Engineer: Which surface does this nanobody cover on its target, the DUF6894 domain-containing protein from Fulvimarina manganoxydans?

Analyst: A largely hydrophobic helix face, the strands beside it and some neighboring loops carrying acidic residues. Every structure and outcome here is computed, and no affinity is measured.

Engineer: The target sequence, possibly one domain of the protein, is MTHASGAAMPRFFFHVTNGARELDREGTELPSFEAARAQAVMFGATVLQHQPDLVLNSGSWRVEVTDETGCLLFVIAMLAMSSPQAEAIH

The starting nanobody is DVQLVESGGGLVQPGGSLRLSCAASESIFRGNHMAWYRQGPGEQRELVAVISSVGIRYYADSVKGRFTISRDNAKNMVYLLMSNLRPEDTAVYYCNRLGGEPWGQGTQVTVSS

The predicted pose of the binder on its target:
């Protein structure tokens, strides 16, 4: 059983995709899976708040979170789709 | 008060490398996503890379695999390591917190033979 928090923290890898996928090779130490989920959501929300074209131009933007073994833990995705009627507007 | 100071730019040949530095005031830096932007001649300023306070990173497609953003939270510093530079990377580079104003003076990067 590990001792107090902060002695050893799991490492999570945040693979951000906007068309071309780039692997996070360094990872980030966070105290828990719940913290990693929260950080992925906050990161995505903050980036897209200030750069909405990342999803508007490509149609999608996402953060894939894995552990050190490459096991996919969860995904946060934002999708932007226009209706056919909206796409006909000049 | 000077709140953002970019440095490390210069003239470099294609394929070369440069490391940019950004000293930020604590009010801009602490707890914020920090970012590098660039503005080429006659162009709008564009986002190049973002790093969260805990180290989560995003890169624009045009620089993925070539640029690395990093930060030193103890020193309120942000860095951009640029490798395999191309002429289209020529621009004034600026750092800021994501979505922030005002801007520093920037640092000129020129990639030319």
């Amino acid at each position: 059983m590990t001792h107090a928090s902060g002695a050893a923290m799991p490492r999570f890898f945040f693979h951000v995709t906007n068309g071309a996928r780039e692997l996070d090779r360094e990872g980030t130490e966070l105290p828990s899976f719940e913290a990693a989920r929260a950080q992925a959501v906050m990161f995505g929300a903050t980036v897209l708040q200030h750069q909405p074209d990342l999803v508007l131009n490509s149609g999608s933007w996402r953060v894939e979170v894995t552990d050190e073994t490459g096991c996919l833990l969860f995904v946060i995705a934002m999708l932007a789709m226009s209706s056919p009627q909206a796409e006909a507007i000049h | 008060d000077v709140q953002l100071v970019e440095s490390g730019g210069g003239l470099v040949q294609p394929g070369g490398s440069l490391r940019l530095s950004c000293a930020a005031s604590e009010s801009i830096f602490r707890g914020n996503h920090m970012a590098w932007y660039r503005q080429g001649p006659g162009e709008q300023r564009e986002l190049v890379a973002v790093i969260s306070s805990v180290g989560i990173r995003y890169y624009a497609d045009s620089v993925k695999g070539r640029f690395t953003i990093s930060r030193d939270n103890a020193k309120n510093m942000v860095y951009l390591l640029m490798s395999n530079l191309r002429p289209e990377d020529t621009a004034v580079y600026y750092c800021n917190r994501l979505g922030g104003e005002p801007w520093g003076q920037g640092t000129q990067v020129t990639v030319s033979s």

Numbering is sequential along each chain, with no antibody scheme. Where do the two meet?

Analyst: The binder's CDR2 supplies most of the modelled contact, with Ile56 and Tyr58 against the target's Phe43 and nearby strands, and Arg57 paired with the target's Glu26. Binder His33 in CDR1 and Leu98 in CDR3 lie along the helix. Swaps are always in the binder, and each variant is built on and compared with the incumbent, the best design so far.

Engineer: Up, down or flat: how does L98V affect binding?

Analyst: Down, in the prediction. Leu98 rests against the target's Thr46, Val47 and His50, while valine no longer reaches Val47. The shorter side chain probably leaves this helix patch underfilled, and the starting design stays.

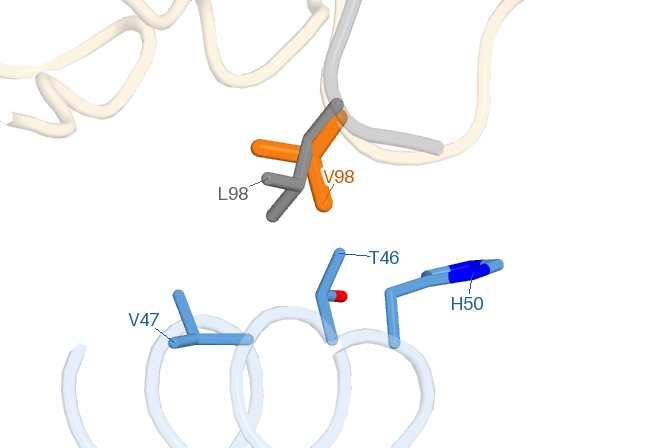
L98V beside target Thr46, Val47 and His50, with the old side chain gray, the new one orange and target residues blue. The close-ups each come from a single predicted structure, whose polar contacts are dashed; the text follows the consensus of the predictions, so the two can differ.

Engineer: How does R30S+I56L+Y58H+L98I look for binding?

Analyst: Very poor; predicted binding deteriorates sharply. Binder position 30 has no lasting contact either way, and Leu56 adds the target's Thr28. But His58, smaller and more polar than tyrosine, gives up target Val16, Leu54 and Trp61, keeping Phe43 and picking up Val47, which Ile98 loses. The binder's framework also drops hydrogen bonds to target Ala20 and Glu22. Lost hydrophobic packing is a plausible cause, though no swap can be singled out.

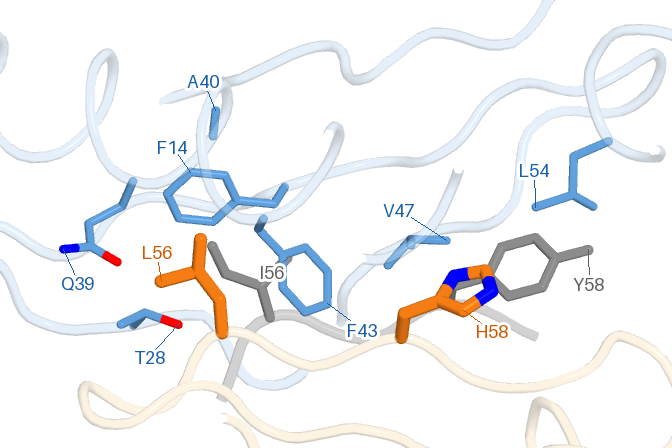
I56L and Y58H among target Phe14, Thr28, Gln39, Phe43, Val47 and Leu54.

Engineer: Estimate whether H33P+I56L+R57K+Y58H improves, impairs or maintains binding.

Analyst: It likely impairs it severely. Binder His33 lies against the target's Phe43 and Thr46, whereas proline only grazes Thr46. His58 again loses target Val16, despite a new hydrogen bond to Trp61. Leu56 and Lys57 keep their predecessors' partners, so suspicion falls on positions 33 and 58.

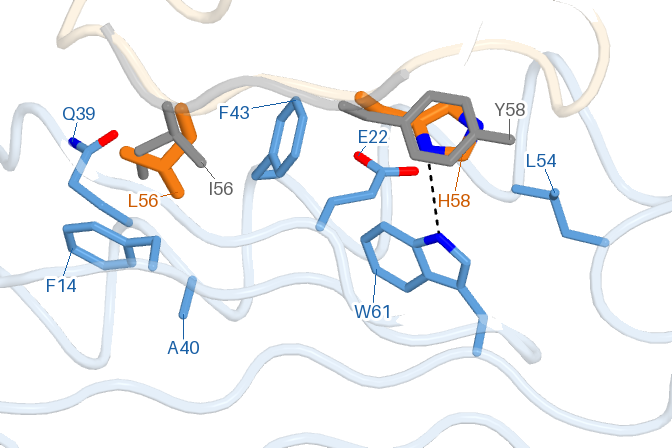
Y58H and I56L near target Phe14, Gln39, Phe43, Leu54 and Trp61.

Engineer: What is your best estimate for H33I: does it strengthen, weaken or preserve binding?

Analyst: Preserves it, by this estimate. Isoleucine covers the target's Phe43 and Thr46 as histidine does, which suggests that this CDR1 position needs some bulk more than a polar ring. With no clear gain, His33 stays.

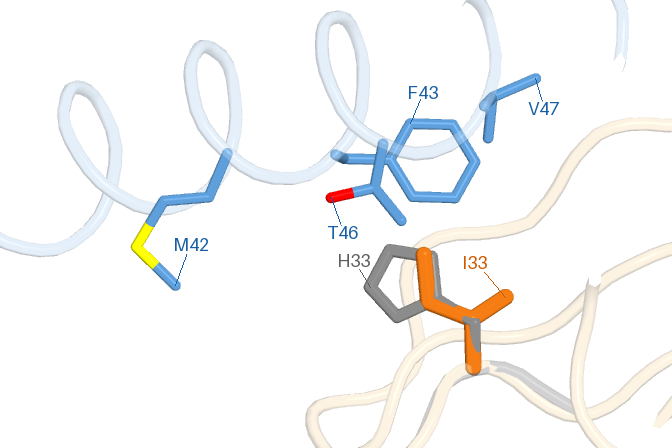
H33I beside target Met42, Phe43, Thr46 and Val47.

Engineer: Does S52R+L98V bind the target less well than the incumbent?

Analyst: Yes, far less well in the prediction, and the complex cannot be placed reliably. Binder Ser52 sits against the target's Phe43, where a long, charged arginine may not fit. Val98 is already unfavorable alone, so it may share the blame.

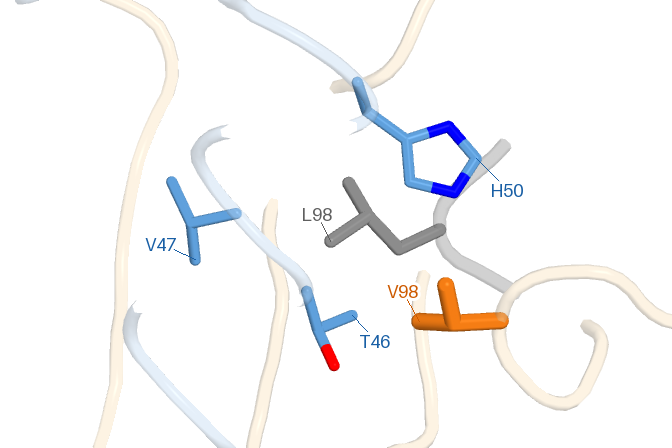
L98V with target Thr46, Val47 and His50.

Engineer: Will the target be bound less tightly after Y59H?

Analyst: No, more tightly, as modelled. Tyr59 in CDR2 simply leans on the target's loop residue Glu22. Histidine keeps that contact and hydrogen-bonds to it through both backbone and side chain, a natural way to engage a carboxylate. Nearby, binder Asp61 takes over from Lys64 in bonding to the backbone of target Ala20, while binder Gly65 lets go of Glu22 and Tyr58 slips off target Trp61. The direct bonding seems to outweigh those losses, and this variant becomes the incumbent.

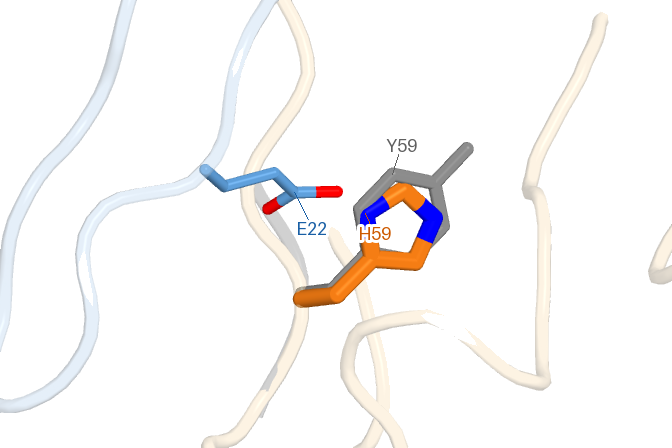
Y59H next to target Glu22.

Engineer: Is binding up, down or flat with I56P+Y58T?

Analyst: The prediction is down. Pro56 keeps the target's Phe14 and Phe43 but loses Gln39. Thr58 hydrogen-bonds to target Glu22, but gives up tyrosine's contact with Leu54 and its bond to Asn18. Binder Val50 and Val54 lose packing too. These smaller residues probably leave too much of the hydrophobic surface uncovered.

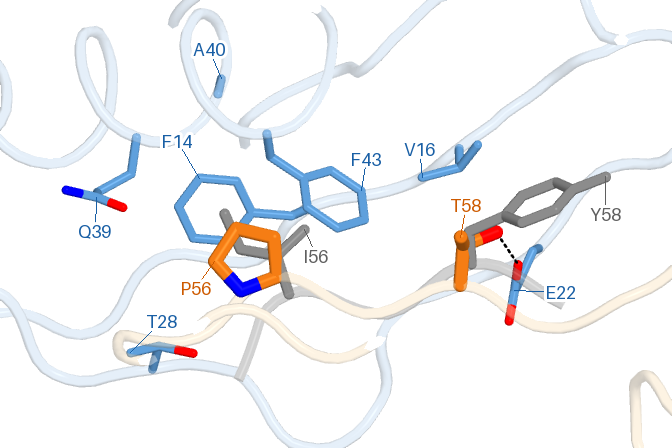
Y58T and I56P among target Phe14, Val16, Glu22, Gln39 and Phe43.

Engineer: What is the outlook for I56T+L98W?

Analyst: Very poor; predicted binding falls steeply, and no trustworthy arrangement emerges. Threonine puts a hydroxyl where Ile56 meets the target's Phe14 and Phe43, and tryptophan is much bulkier than Leu98. Either could upset the fit, but there are no dependable new contacts to say which.

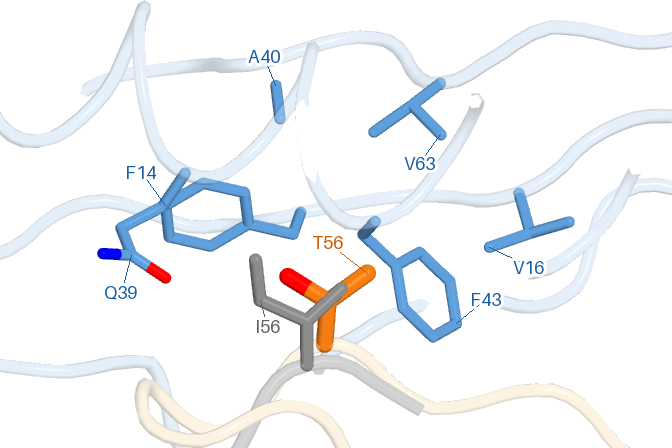
I56T near target Phe14, Val16, Gln39 and Phe43.

Engineer: Would you expect S52T+G55Y+R57N+L98I to improve, impair or maintain binding?

Analyst: It likely impairs it badly, leaving the binder's position uncertain. Asparagine cannot form Arg57's salt bridge with the target's Glu26, and tyrosine adds a large ring where Gly55 just brushes target Thr28. Thr52 and Ile98 both introduce branching near the backbone, facing the target helix. Their separate effects are unknown.

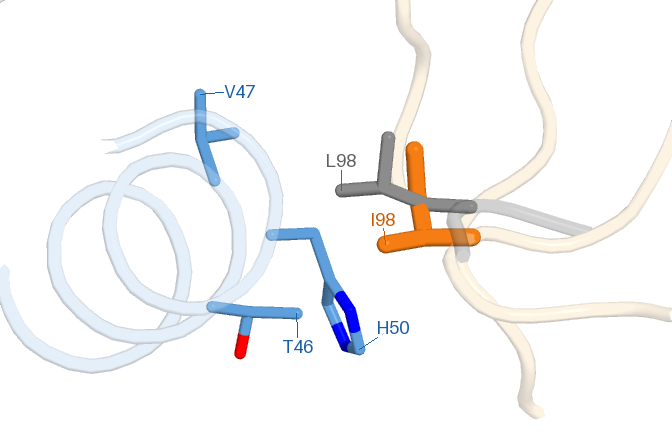
L98I by target Thr46, Val47 and His50, with the variant laid onto the earlier design's pose.

Engineer: By your best estimate, does I56L+Y58F strengthen, weaken or preserve binding?

Analyst: Strengthens, by this estimate. Leu56 meets the same target residues as isoleucine: Phe14, Gln39 and Phe43. Phe58 trades tyrosine's hydrogen bond to target Asn18 for packing against it, keeps Val16, Phe43 and Leu54, and recovers Trp61. Binder Lys64 also regains its bond to the target's Ala20 backbone. A ring without a hydroxyl may settle better into this hydrophobic hollow, though the gain belongs to the pair. Both swaps join His59 in the new incumbent.

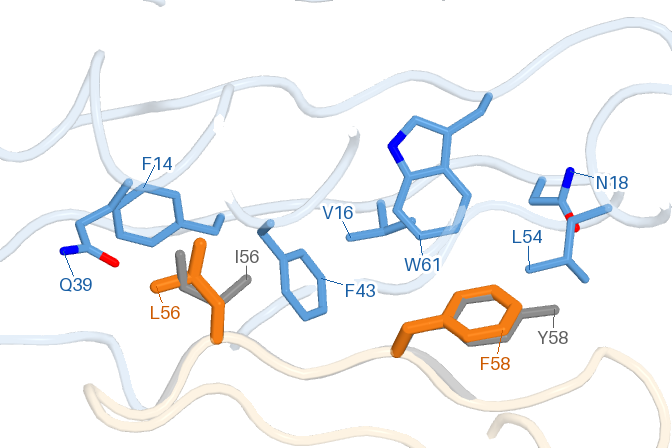
Y58F and I56L among target Phe14, Val16, Asn18, Gln39, Phe43, Leu54 and Trp61.

Engineer: Does L56I+R57K+F58Y+H59Y bind less well than that incumbent?

Analyst: Yes, less well, as computed. This amounts to the starting design with Lys57, which still pairs with the target's Glu26. Ile56 keeps the same partners, but Tyr58 loses target Asn18 and Tyr59 loses the hydrogen bonding to Glu22, although binder Gly65 bonds there again. Undoing the earlier gains probably explains the drop.

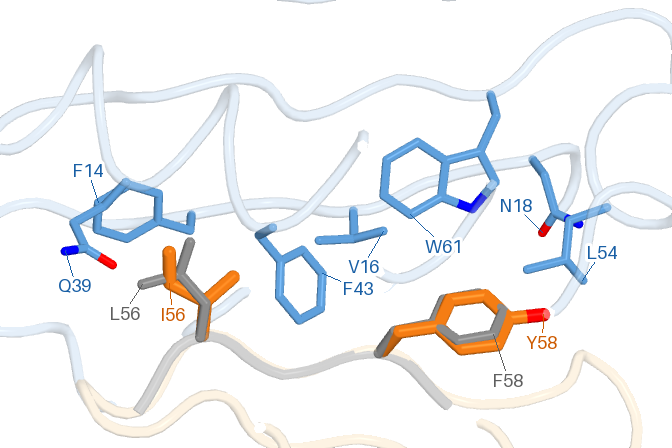
F58Y and L56I near target Phe14, Val16, Asn18, Phe43, Leu54 and Trp61.

Engineer: Will the target be held less tightly after just R57K+H59Y?

Analyst: Yes, much less tightly, by prediction. The salt bridge to target Glu26 survives, but Tyr59 only rests on Glu22. Binder Phe58 loses target Asn18, which binder Lys64 now bonds to. This fits a useful role for His59, although the contacts don't explain why the fall is larger than in the previous variant.

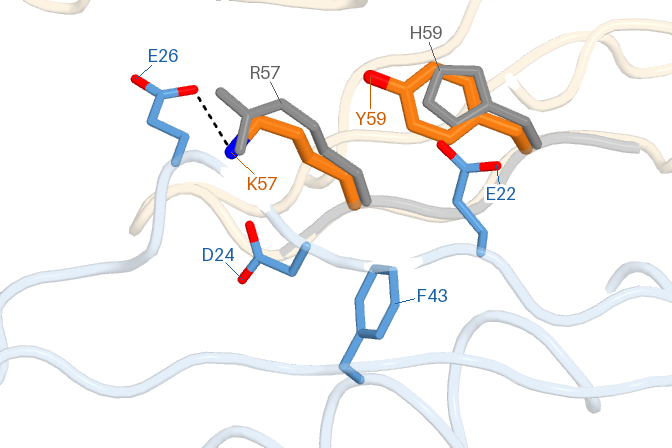
R57K and H59Y with target Glu22, Asp24, Glu26 and Phe43.

Engineer: Up, down or flat for R30S+V50P+S52D+R57K?

Analyst: Up, according to the prediction. Asp52 keeps serine's contact with the target's Phe43 and adds a hydrogen bond to Gln39, whose amide is a good donor for a carboxylate. Pro50 sits against target Val47, where valine only skims Val47 and Phe43. Lys57 holds the salt bridge, and Ser30 has no stable target contact. In addition, binder Leu56 reaches target Thr28, Phe58 reaches Val47 and Lys64 bonds to Asn18. CDR2 appears to seat more snugly, but no swap earns individual credit. All four enter the incumbent.

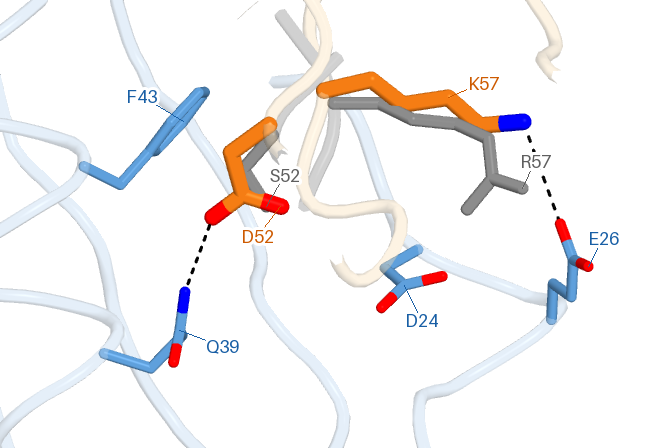
R57K and S52D near target Asp24, Glu26, Gln39 and Phe43.

Engineer: How does binding look with L56I+F58Y+L98P+G99S?

Analyst: Very poor; it deteriorates greatly in the model. Ile56 loses the target's Thr28, and Tyr58 bonds to Asn18 but loses Val47 and Trp61. Pro98 gives up target Thr46 and Val47, keeping only His50, which Ser99 hardly meets any more than glycine does. Binder Asp61 and Lys64 also loosen their hold on the target loop. The damage seems spread across the interface.

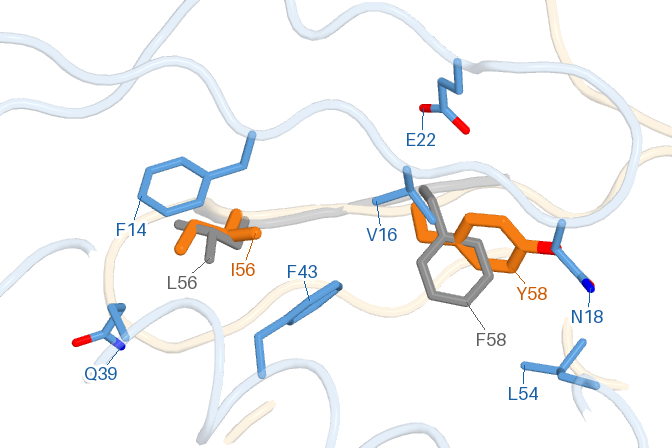
F58Y and L56I among target Phe14, Val16, Asn18, Gln39, Phe43 and Leu54.

Engineer: Estimate whether L98P+G99Y improves, impairs or maintains binding.

Analyst: It likely impairs it heavily. Pro98 again leaves the target's Thr46 and Val47. Tyr99 lies against target His50 and bonds to the backbone of Gln49, and binder Tyr37 engages His50 as well, but binder Asp61 and Lys64 lose bonds to target Ala20 and Asn18. New contacts around His50 apparently cannot make up for the leucine and those loop bonds.

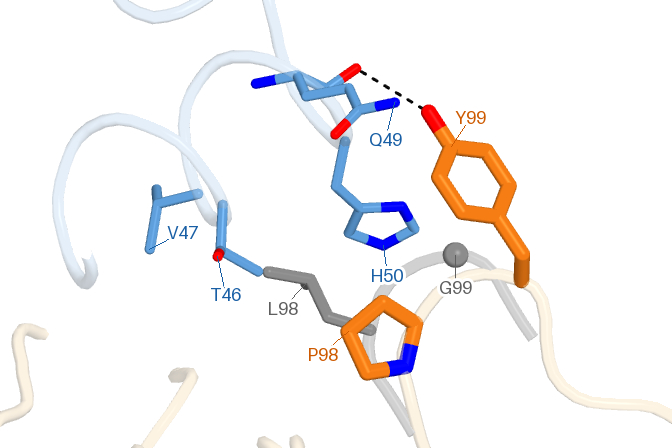
L98P and G99Y beside target Thr46, Val47, Gln49 and His50.

Engineer: Your best estimate for H33V+V54Q+L56F+K57W: strengthens, weakens or preserves?

Analyst: Weakens greatly, by this estimate, with no credible docking. Trp57 removes the positive charge facing target Glu26, and Phe56 may crowd the space leucine fills beside target Phe14 and Phe43. Val33 shortens a helix contact, while Gln54 replaces a small hydrophobe by target Thr28 and Gln39. Any of these could contribute.

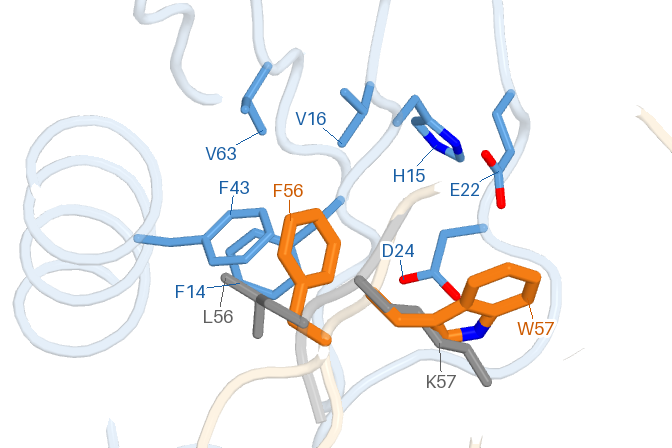
L56F and K57W near target Phe14, Val16, Glu22, Asp24 and Phe43, with the variant laid onto the earlier design's pose.

Engineer: Does K57E+F58W bind the target less well than the incumbent?

Analyst: Yes, far less well, as predicted, and again the binder finds no dependable placement. Glu57 would face the target's Glu26 with a like charge, and tryptophan may be too large for the hollow Phe58 occupies. The two effects cannot be separated, and the incumbent stands.

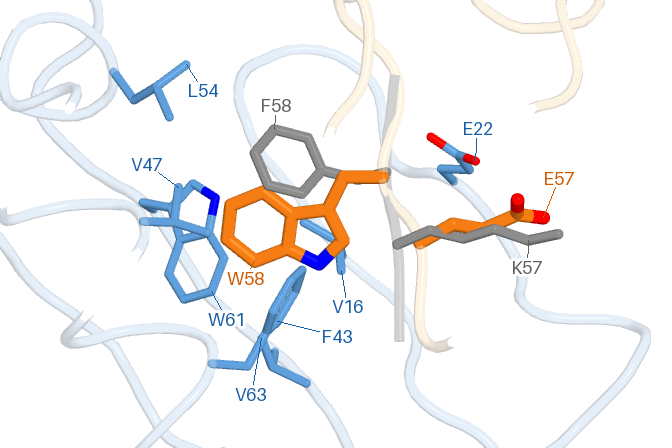
F58W and K57E near target Val16, Glu22, Phe43, Val47, Leu54 and Trp61, with the variant laid onto the earlier design's pose.

Engineer: Which design comes out best overall?

Analyst: The one carrying R30S+V50P+S52D+I56L+R57K+Y58F+Y59H. It is predicted to bind far better than the start, with a confidently modelled interface.

Its sequence is DVQLVESGGGLVQPGGSLRLSCAASESIFSGNHMAWYRQGPGEQRELVAPIDSVGLKFHADSVKGRFTISRDNAKNMVYLLMSNLRPEDTAVYYCNRLGGEPWGQGTQVTVSS

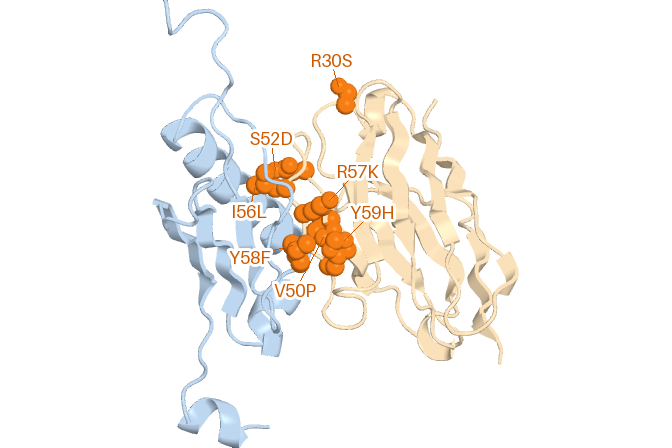
The whole final complex, with the target pale blue, the binder pale orange and side chains that differ from the start as orange spheres.

Engineer: So what does this target want from a binder?

Analyst: The predictions favor a close hydrophobic fit around the target's Phe43. Binder Leu56 packs toward target Phe14, Phe58 fills the hollow lined by Val16, Leu54 and Trp61, and Leu98 spans the helix at Thr46, Val47 and His50. Binder position 33 accepts histidine or isoleucine.

Around that core they favor matched polar partners: binder His59 for target Glu22, and lysine or arginine at 57 for Glu26. The best design also has Asp52 bonding to target Gln39 and Pro50 against Val47, both supported only as part of a group of swaps, while framework Asp61 and Lys64 hold the target loop around Ala20.

They disfavor valine at binder position 98. Judging only from combined swaps, they also argue against other replacements for Leu98, losing the positive charge at 57, small polar residues at 56 or 58, proline at 33 or 56, and extra bulk at 52, 55, 56 or 58.